# Nanobody mutants against Arabidopsis THO6

The target was THO complex subunit 6 (THO6) from Arabidopsis thaliana: MYGDATNWNEDEYRESILKEREIETRTVFRTAWAPPARISNPDAFVVASSDGTLAFHSLNSLVSQSASFGYSKGQDVMVAEPERVVRAHEGPAYDVKFYGEDEDALLLSCGDDGRVRGWKWREFAESDVSLHLKENHLKPLLELINPQHKGPWGALSPMPEINAMSVDPQSGSVFTAAGDSCAYCWDVESGKIKMTFKGHSDYLHTVVSRSSASQILTGSEDGTARIWDCKTGKCVKVIGSQDKKSRLRVSSMALDGSESWLVCGQGKNLALWNLPASECVQTIPIPAHVQDVMFDEKQILTVGAEPLLRRFDLNGALLSQIHCAPCSVFSISLHPAGVVAVGGYGGIVDVISQFGSHLCTFRSSSL

The starting nanobody, numbered sequentially rather than by an antibody scheme, was: DVQLVESGGGLVQAGGSLRLSCAASGFTFDKYHMYWGRQAPGKGREWVSGIKKRGSHTHYADSVKGRFTISRDNAKNTLYLQMNNLKPEDTALYYCARWSHGDYGWDYWGQGTQVTVSS

Modelled complex:
């Protein structure tokens, strides 16, 4: 029960219940650690949610909020106040990335409205926490807008959503995976498309840059992954089954630090590829549909449609399995210090130490 | 088997209204953007309106903007077109179409429903 009896207001109570339900029905699609001024001390990260918001959180502030949060009987997850919240997109925000490695980095987001928006991280992070207002007007520095396409009979395509982004640190290019079955390379300064990667027969879930080879890799609902030459825009390799019986979407991909190893999440499997050999060297069955993958040096982290963070070695041996608070998990974010943030259903984020202990669990409060 | 079945056409006087429906089956309706198109007698086909798979965004040909409203009910696998302030030039065979994931354009469309607007 909120408030005391002398301050009871039925309308305020009803509004508080409706807001709580809105928070609980959200999904976190992506988390990202901000570039640290102190690389060994994880603190700042960003949460992209199904309501189109980006929320900046501080781990130190979350710990303080957790310590002062009075867990009442029956309450299972703290609702945390972010350091800053912006409405970045109309419809869901699907991905966030940082463009740059220092305090001058851009925070990039993409979403269902077919846009990439970017802010100077320094300006985004230097906020007055007391101003948790829906009309926060921190304006984006950057906006990239997906093309609409003409079809037959004069039809104009809907604005294709942007499901994922990748930033190539060497070239400074931004790549997008779009709902029109294409990936795009963008010139950030001009906001124009430099290259279009067309060949998939269904929308894209993921894109990963491979800087050492001037390539990108895309994963699609069509059941394939493709490798593309960034200079020509041509597909150089199609990865995955061409068997129509086993056509399962490629939901996520990651490269290791050497860019020689690729892990693909496809249905209830992880497929591990050695790219120089063009061989799938391992297939690891997963009990639930895979929703995100990444490398931690020589180890593979994965999450999916289950409340678990799993870790495997390159031979497919299960190294660890940690219970996560979201019942379905869409995002893994690894800090260089080994701290992991995961996010998913219920608007829930779980922050896990390098030793596997839970540092905090919360629902991100938003506009 | 993809099927798109239109209904709700008919004869109406100028200034009148009609609501068209399109029942979809044989595919996952909420994964596809949907369109209405039309073809007047002796004229080429033209697009009328489109709606994103989640219903979040709509767009219209200039000739119908402000008069027609596209909508969808993903629970019922049904696409709608509310046509208001109808004009004789709106007389056409109206059909719904599914926007392709792989190519730019429509990959399936229905047989259509006739709308005739009398002056």
């Amino acid at each position: 029960m909120y408030g005391d009896a002398t301050n009871w207001n039925e309308d305020e109570y009803r509004e508080s219940i409706l807001k709580e339900r809105e928070i609980e029905t959200r999904t976190v699609f992506r988390t990202a650690w901000a570039p640290p001024a102190r690389i060994s001390n994880p603190d700042a990260f960003v949460v992209a949610s199904s309501d189109g918001t980006l929320a900046f959180h501080s781990l130190n502030s979350l710990v303080s909020q957790s310590a002062s949060f009075g867990y009442s009987k029956g309450q299972d997850v703290m609702v945390a106040e972010p350091e800053r919240v912006v409405r970045a997109h109309e419809g869901p925000a699907y991905d966030v990335k940082f463009y740059g490695e220092d305090e001058d980095a851009l925070l990039l987001s993409c979403g269902d409205d077919g846009r990439v928006r970017g802010w100077k991280w320094r300006e985004f992070a230097e906020s007055d926490v007391s101003l948790h207002l829906k009309e926060n007007h921190l304006k984006p520095l950057l906006e990239l807008i997906n093309p609409q396409h003409k079809g037959p009979w004069g039809a104009l395509s809907p604005m294709p959503e942007i499901n994922a982004m990748s930033v190539d640190p060497q070239s400074g290019s931004v790549f997008t995976a779009a709902g029109d079955s294409c990936a795009y390379c963008w010139d950030v300064e001009s906001g124009k498309i430099k290259m279009t990667f067309k060949g998939h027969s269904d929308y894209l879930h993921t894109v990963v840059s491979r800087s050492s080879a001037s390539q990108i890799l895309t994963g699609s609902e069509d059941g394939t992954a493709r490798i593309w030459d960034c200079k020509t825009g041509k597909c150089v390799k199609v990865i995955g089954s061409q068997d129509k019986k086993s056509r399962l979407r490629v939901s996520s991909m990651a490269l290791d630090g050497s860019e020689s190893w690729l892990v693909c999440g496809q249905g209830k499997n992880l497929a591990l590829w050695n790219l120089p050999a063009s061989e799938c060297v391992q297939t690891i069955p997963i009990p639930a549909h895979v929703q995100d993958v990444m490398f931690d040096e020589k180890q593979i982290l994965t999450v999916g449609a289950e409340p678990l963070l799993r870790r495997f070695d390159l031979n497919g041996a299960l190294l660890s399995q940690i219970h996560c608070a979201p019942c379905s998990v869409f995002s893994i974010s690894l800090h260089p210090a080994g701290v992991v943030a995961v996010g998913g259903y219920g608007g829930i984020v779980d922050v896990i130490s390098q030793f596997g202990s839970h540092l905090c669990t919360f629902r991100s409060s938003s506009l | 088997d993809v099927q798109l079945v239109e209904s709700g056409g008919g004869l109406v006087q100028a200034g009148g209204s009609l609501r068209l429906s399109c029942a979809a089956s044989g595919f996952t309706f909420d994964k596809y953007h949907m369109y209405w198109g039309r073809q007047a007698p002796g004229k080429g086909r033209e697009w009328v309106s489109g709606i994103k798979k989640r219903g979040s965004h709509t767009h219209y040909a200039d000739s119908v903007k402000g008069r027609f409203t596209i909508s969808r009910d993903n629970a019922k696998n049904t696409l709608y077109l509310q046509m208001n302030n109808l004009k004789p030039e709106d007389t056409a065979l109206y059909y719904c179409a599914r926007w392709s994931h792989g190519d730019y354009g429509w990959d399936y469309w229905g047989q259509g429903t006739q709308v005739t607007v009398s002056s």

All structures and binding changes described here were computed, and none was measured.

## 1. H101Y

H101Y, in the binder's CDR3 loop, was predicted to be probably indistinguishable in binding from the starting sequence, which remained the parent. Histidine had rested against target D202 and Y203, hydrogen-bonding to D202 and, through its backbone, to target S181. Tyrosine instead lay against target P160 and D180 and bonded to the backbone of P158. One set of contacts apparently compensated for the other.

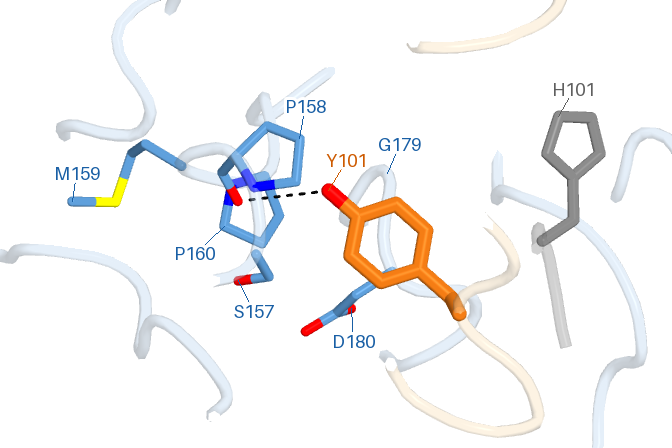
H101Y near target P158, P160 and D180, with the old binder overlaid on the new pose, the old side chain gray, the new one orange and target residues blue. Only one of the repeated predictions is pictured each time, with dashes for its possible hydrogen bonds; only those that persist from model to model count as bonds in the text.

## 2. H101P

H101P had no predicted effect on binding to THO6 and was set aside. Proline, which cannot donate hydrogen bonds, lost both of histidine's bonds but still touched target D202 and Y203 and added D180. Binder K31 also gained a salt bridge to target D202. Both mutants at position 101 suggested that histidine's bonds were replaceable.

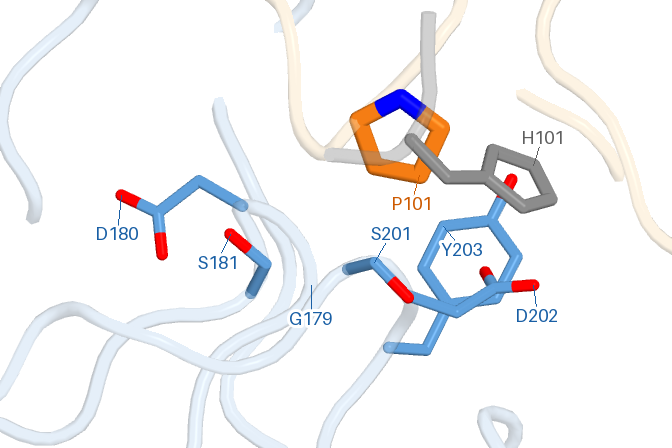
H101P beside target D180, S181, D202 and Y203.

## 3. H59L

For H59L, in CDR2, the computed change in binding was essentially none, so the parent sequence stood. Leucine preserved the contact with target P158, but its hydrocarbon side chain could not reproduce histidine's hydrogen bond to the backbone of target L156. That bond seemed dispensable.

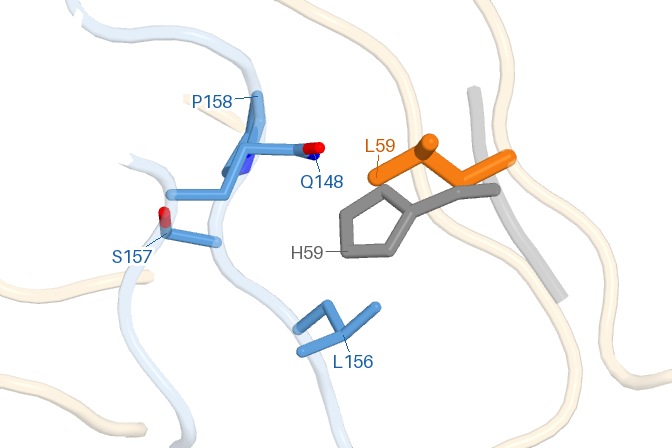
H59L beside target L156, S157 and P158.

## 4. H59Y

Benchmarked against the parent sequence, H59Y ranked higher for predicted binding and was carried forward. Tyrosine stayed against target P158, while the hydrogen bond moved from the target backbone at L156 to that at M159. Its longer reach may have suited this loop, although other contacts shifted too: binder W99 met target P152, and binder K52 left P158.

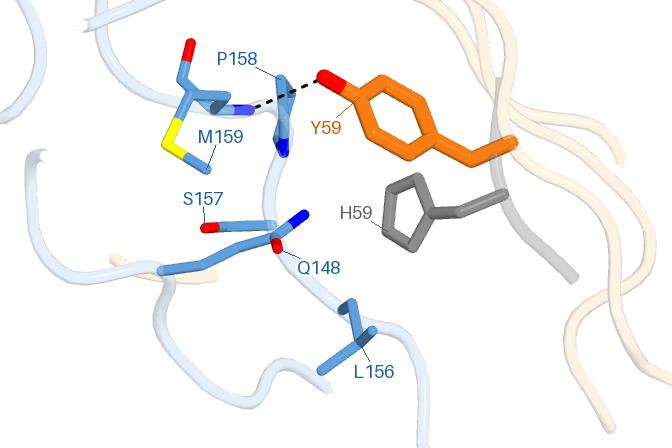
H59Y beside target L156, P158 and M159.

## 5. G105Y

G105Y, in CDR3, was flagged as probably no different from the parent sequence in modelled binding and was not kept. Like glycine, tyrosine only grazed target P152, so the large ring added almost no interface of its own.

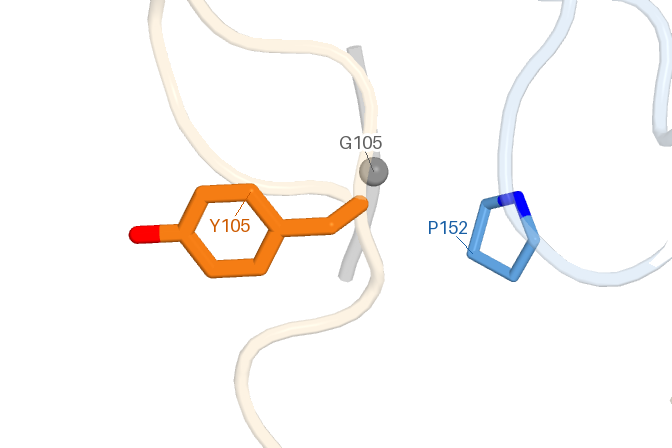
G105Y near target P152.

## 6. H33F

H33F, in CDR1, was predicted to be unfavorable for binding and was dropped. Both rings rested on target P158, but in the mutant binder K52 lost its salt bridges to target D112 and E161. Histidine's smaller, polar ring may have accommodated that charged network better than phenylalanine did.

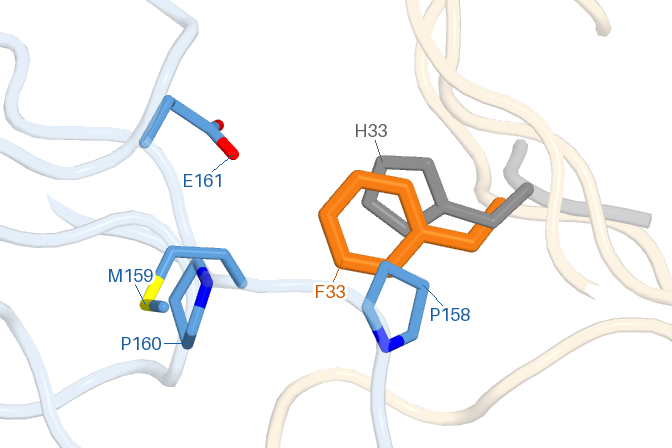
H33F beside target P158, M159, P160 and E161.

## 7. G105T

The computed change for G105T was an increase in binding, and the replacement joined H59Y in the parent sequence. Threonine, like glycine, scarcely reached target P152. Elsewhere, binder W47 gained a backbone-to-backbone hydrogen bond with target W153, and binder Y104 bonded to the backbone of target D180, although binder H101 lost its bond to target D202.

The benefit was probably indirect. Threonine branches close to the backbone, unlike glycine or tyrosine, and may have steadied a useful CDR3 shape.

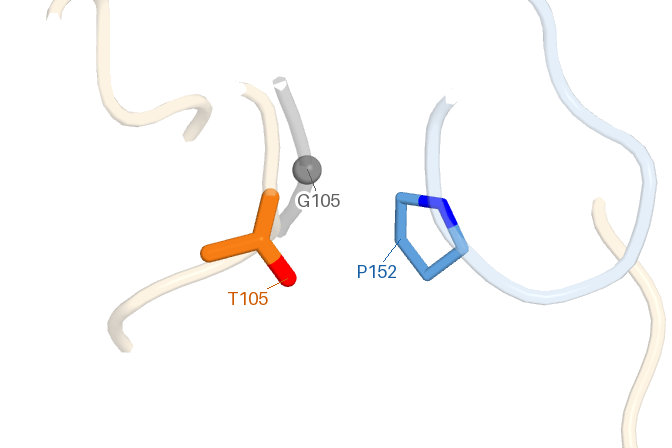
G105T near target P152.

## 8. W106N

Compared with the parent sequence, the CDR3 mutant W106N ranked far lower for predicted binding and was discarded. Tryptophan had covered target P152 and W153, whereas the small, polar asparagine reached only P152. The salt bridge between binder K31 and target E221 also disappeared. This hydrophobic patch appeared to need a broad nonpolar partner.

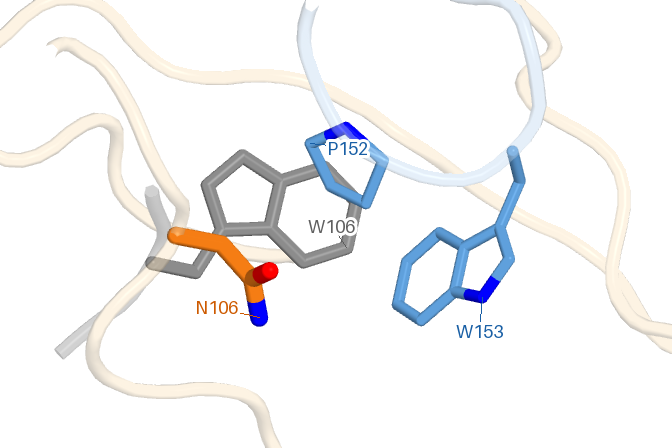
W106N beside target P152 and W153.

## 9. W106Y

W106Y was flagged as probably much looser than the parent sequence in modelled binding, so tryptophan stayed. Tyrosine retained contact with target P152 and W153 and even added a hydrogen bond to the P152 backbone, so its own contacts did not explain the drop. However, binder W47 lost its bond to the backbone of target G154, and binder K52 lost its salt bridge to target D112. Accommodating the hydroxyl may have disturbed the wider fit.

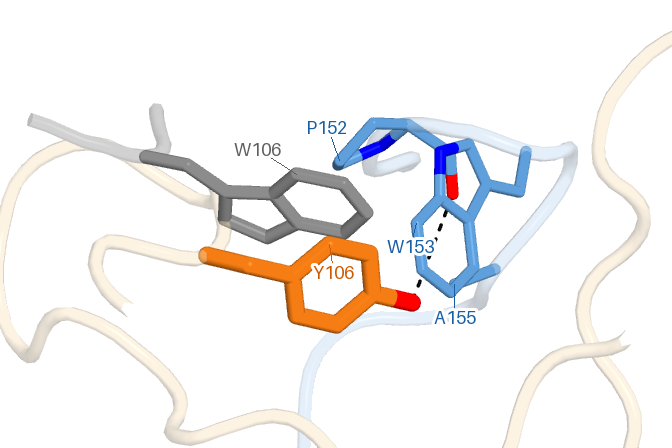
W106Y beside target P152, W153 and A155.

## 10. W99H

Against THO6, the CDR3 replacement W99H was computed to be unfavorable and was not retained. Tryptophan had lain across target G151, S157 and P158, while histidine made no lasting contact with the target. The smaller, more polar ring presumably could not span that surface.

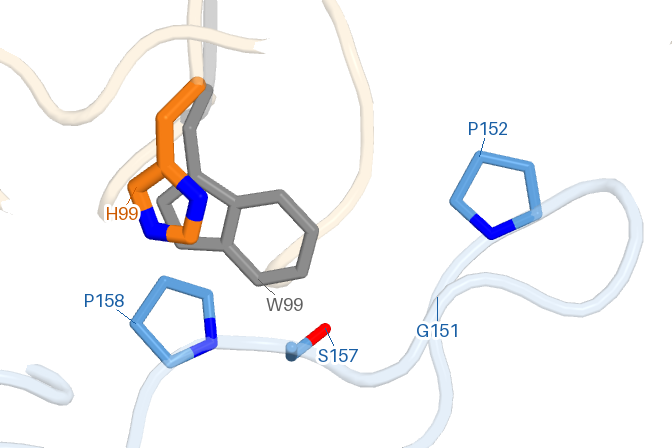
W99H near target G151, S157 and P158.

## 11. W106F

For W106F, the predicted change was a slight increase in binding, and it entered the parent sequence. Phenylalanine kept tryptophan's contacts with target P152 and W153, while binder A97 now reached W153 and binder T105 settled against P152. A compact, wholly nonpolar ring may have let these neighbors approach. That reading also fitted the earlier mutants, since asparagine lacked the ring and tyrosine gave it a polar tip.

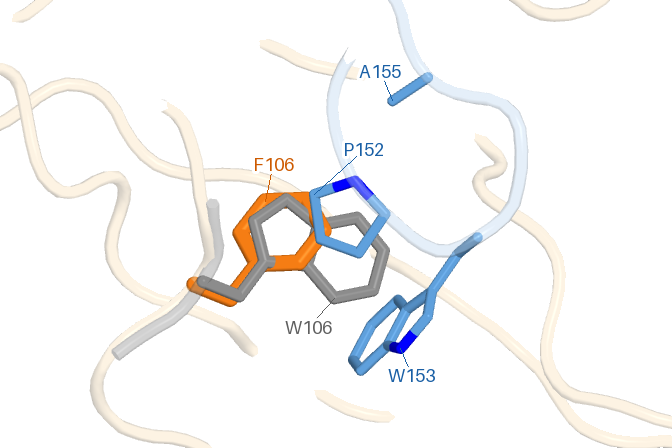
W106F beside target P152, W153 and A155.

## 12. K53R

Set against the parent sequence, the CDR2 mutant K53R ranked about equally for predicted binding, and lysine stayed. Both side chains formed a salt bridge with target E161 and leaned on target Y203. Arginine added a hydrogen bond to Y203 without evident benefit, suggesting that the shared length and positive charge were sufficient.

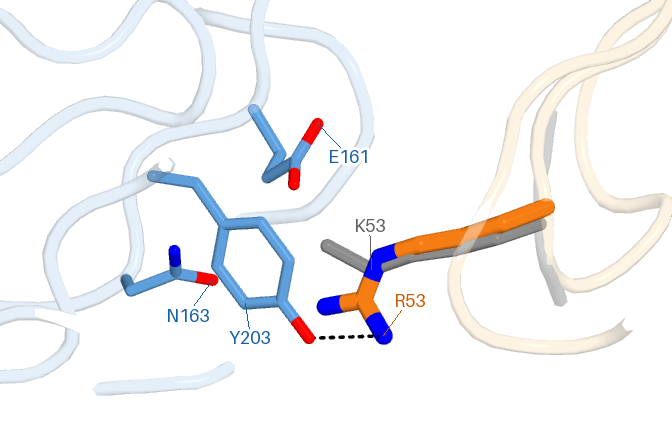
K53R beside target E161 and Y203.

## 13. G102Q

G102Q, in CDR3, was predicted to bind probably a little more loosely than the parent sequence and was left out. Glycine had only brushed target S181, K198 and S201. Glutamine made fuller contact with S201, while neighboring binder H101 regained its backbone bond to S181 but came away from target D202. Glycine's small size or flexibility may have suited this stretch slightly better.

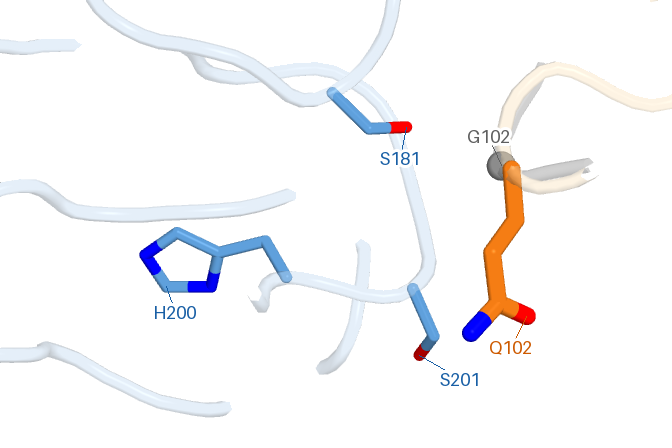
G102Q beside target S181, H200 and S201.

## 14. Y59V

Y59V was favorable for predicted binding to THO6 and was kept. Valine gave up tyrosine's contact with target P158 and its bond to the M159 backbone, settling against target L156 instead. Binder H57 took over both abandoned interactions and also packed against M159.

The short, branched valine may have made room for H57. Both favored replacements at position 59 came with a hydrogen bond to the M159 backbone, made directly or through H57, which leucine had not added. Leucine was tried in an earlier parent sequence, however, so that comparison was imperfect.

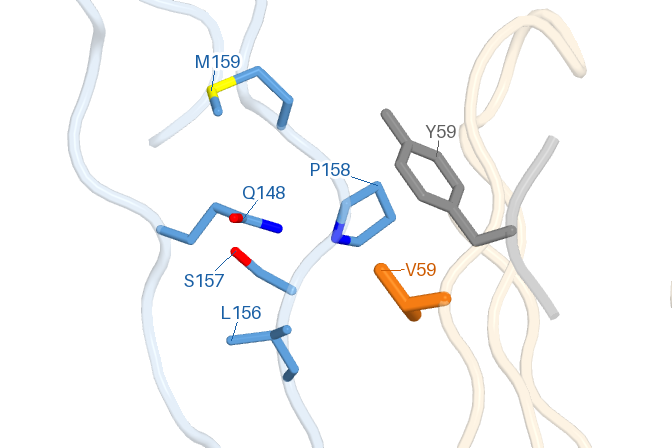
Y59V beside target L156, P158 and M159.

## The final design and what THO6 wants from a binder

The best design combined H59V+G105T+W106F. It ranked far above the start for predicted binding, and its interface was modelled with confidence.

Its sequence was: DVQLVESGGGLVQAGGSLRLSCAASGFTFDKYHMYWGRQAPGKGREWVSGIKKRGSHTVYADSVKGRFTISRDNAKNTLYLQMNNLKPEDTALYYCARWSHGDYTFDYWGQGTQVTVSS

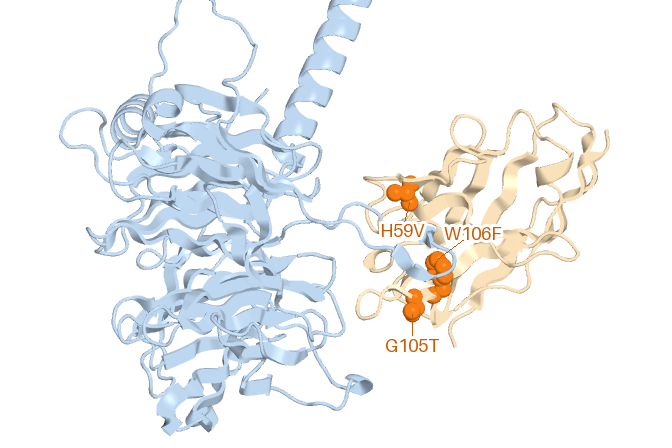
The whole final complex, with THO6 pale blue, the binder pale orange and the side chains of H59V+G105T+W106F as orange spheres.

The predictions favored a largely aromatic surface against the target stretch from G151 to M159. Binder F106, W47, Y95 and R45 gathered around target W153, binder W99 covered target G151 and S157, and binder H33 and H57 met target P158. Among the side chains tried, the preferred ones were a nonpolar phenylalanine ring at binder position 106, a large tryptophan at 99, histidine at 33, and short, branched residues at 59 (valine) and 105 (threonine).

Around that core, the favored design matched positive side chains to acidic target residues. Binder K52 and R54 paired with target D112, binder K52 and K53 with target E161, and binder K31 with target E221. Binder position 53 accepted lysine or arginine, and position 101 tolerated both tyrosine and proline.

The predictions argued most strongly against asparagine or tyrosine at binder position 106, plainly against histidine at 99 or phenylalanine at 33, and mildly against glutamine in place of glycine at 102. An extra hydrogen bond or a larger side chain was not enough on its own, and the favored replacements appeared to be those that also helped other binder residues meet the target.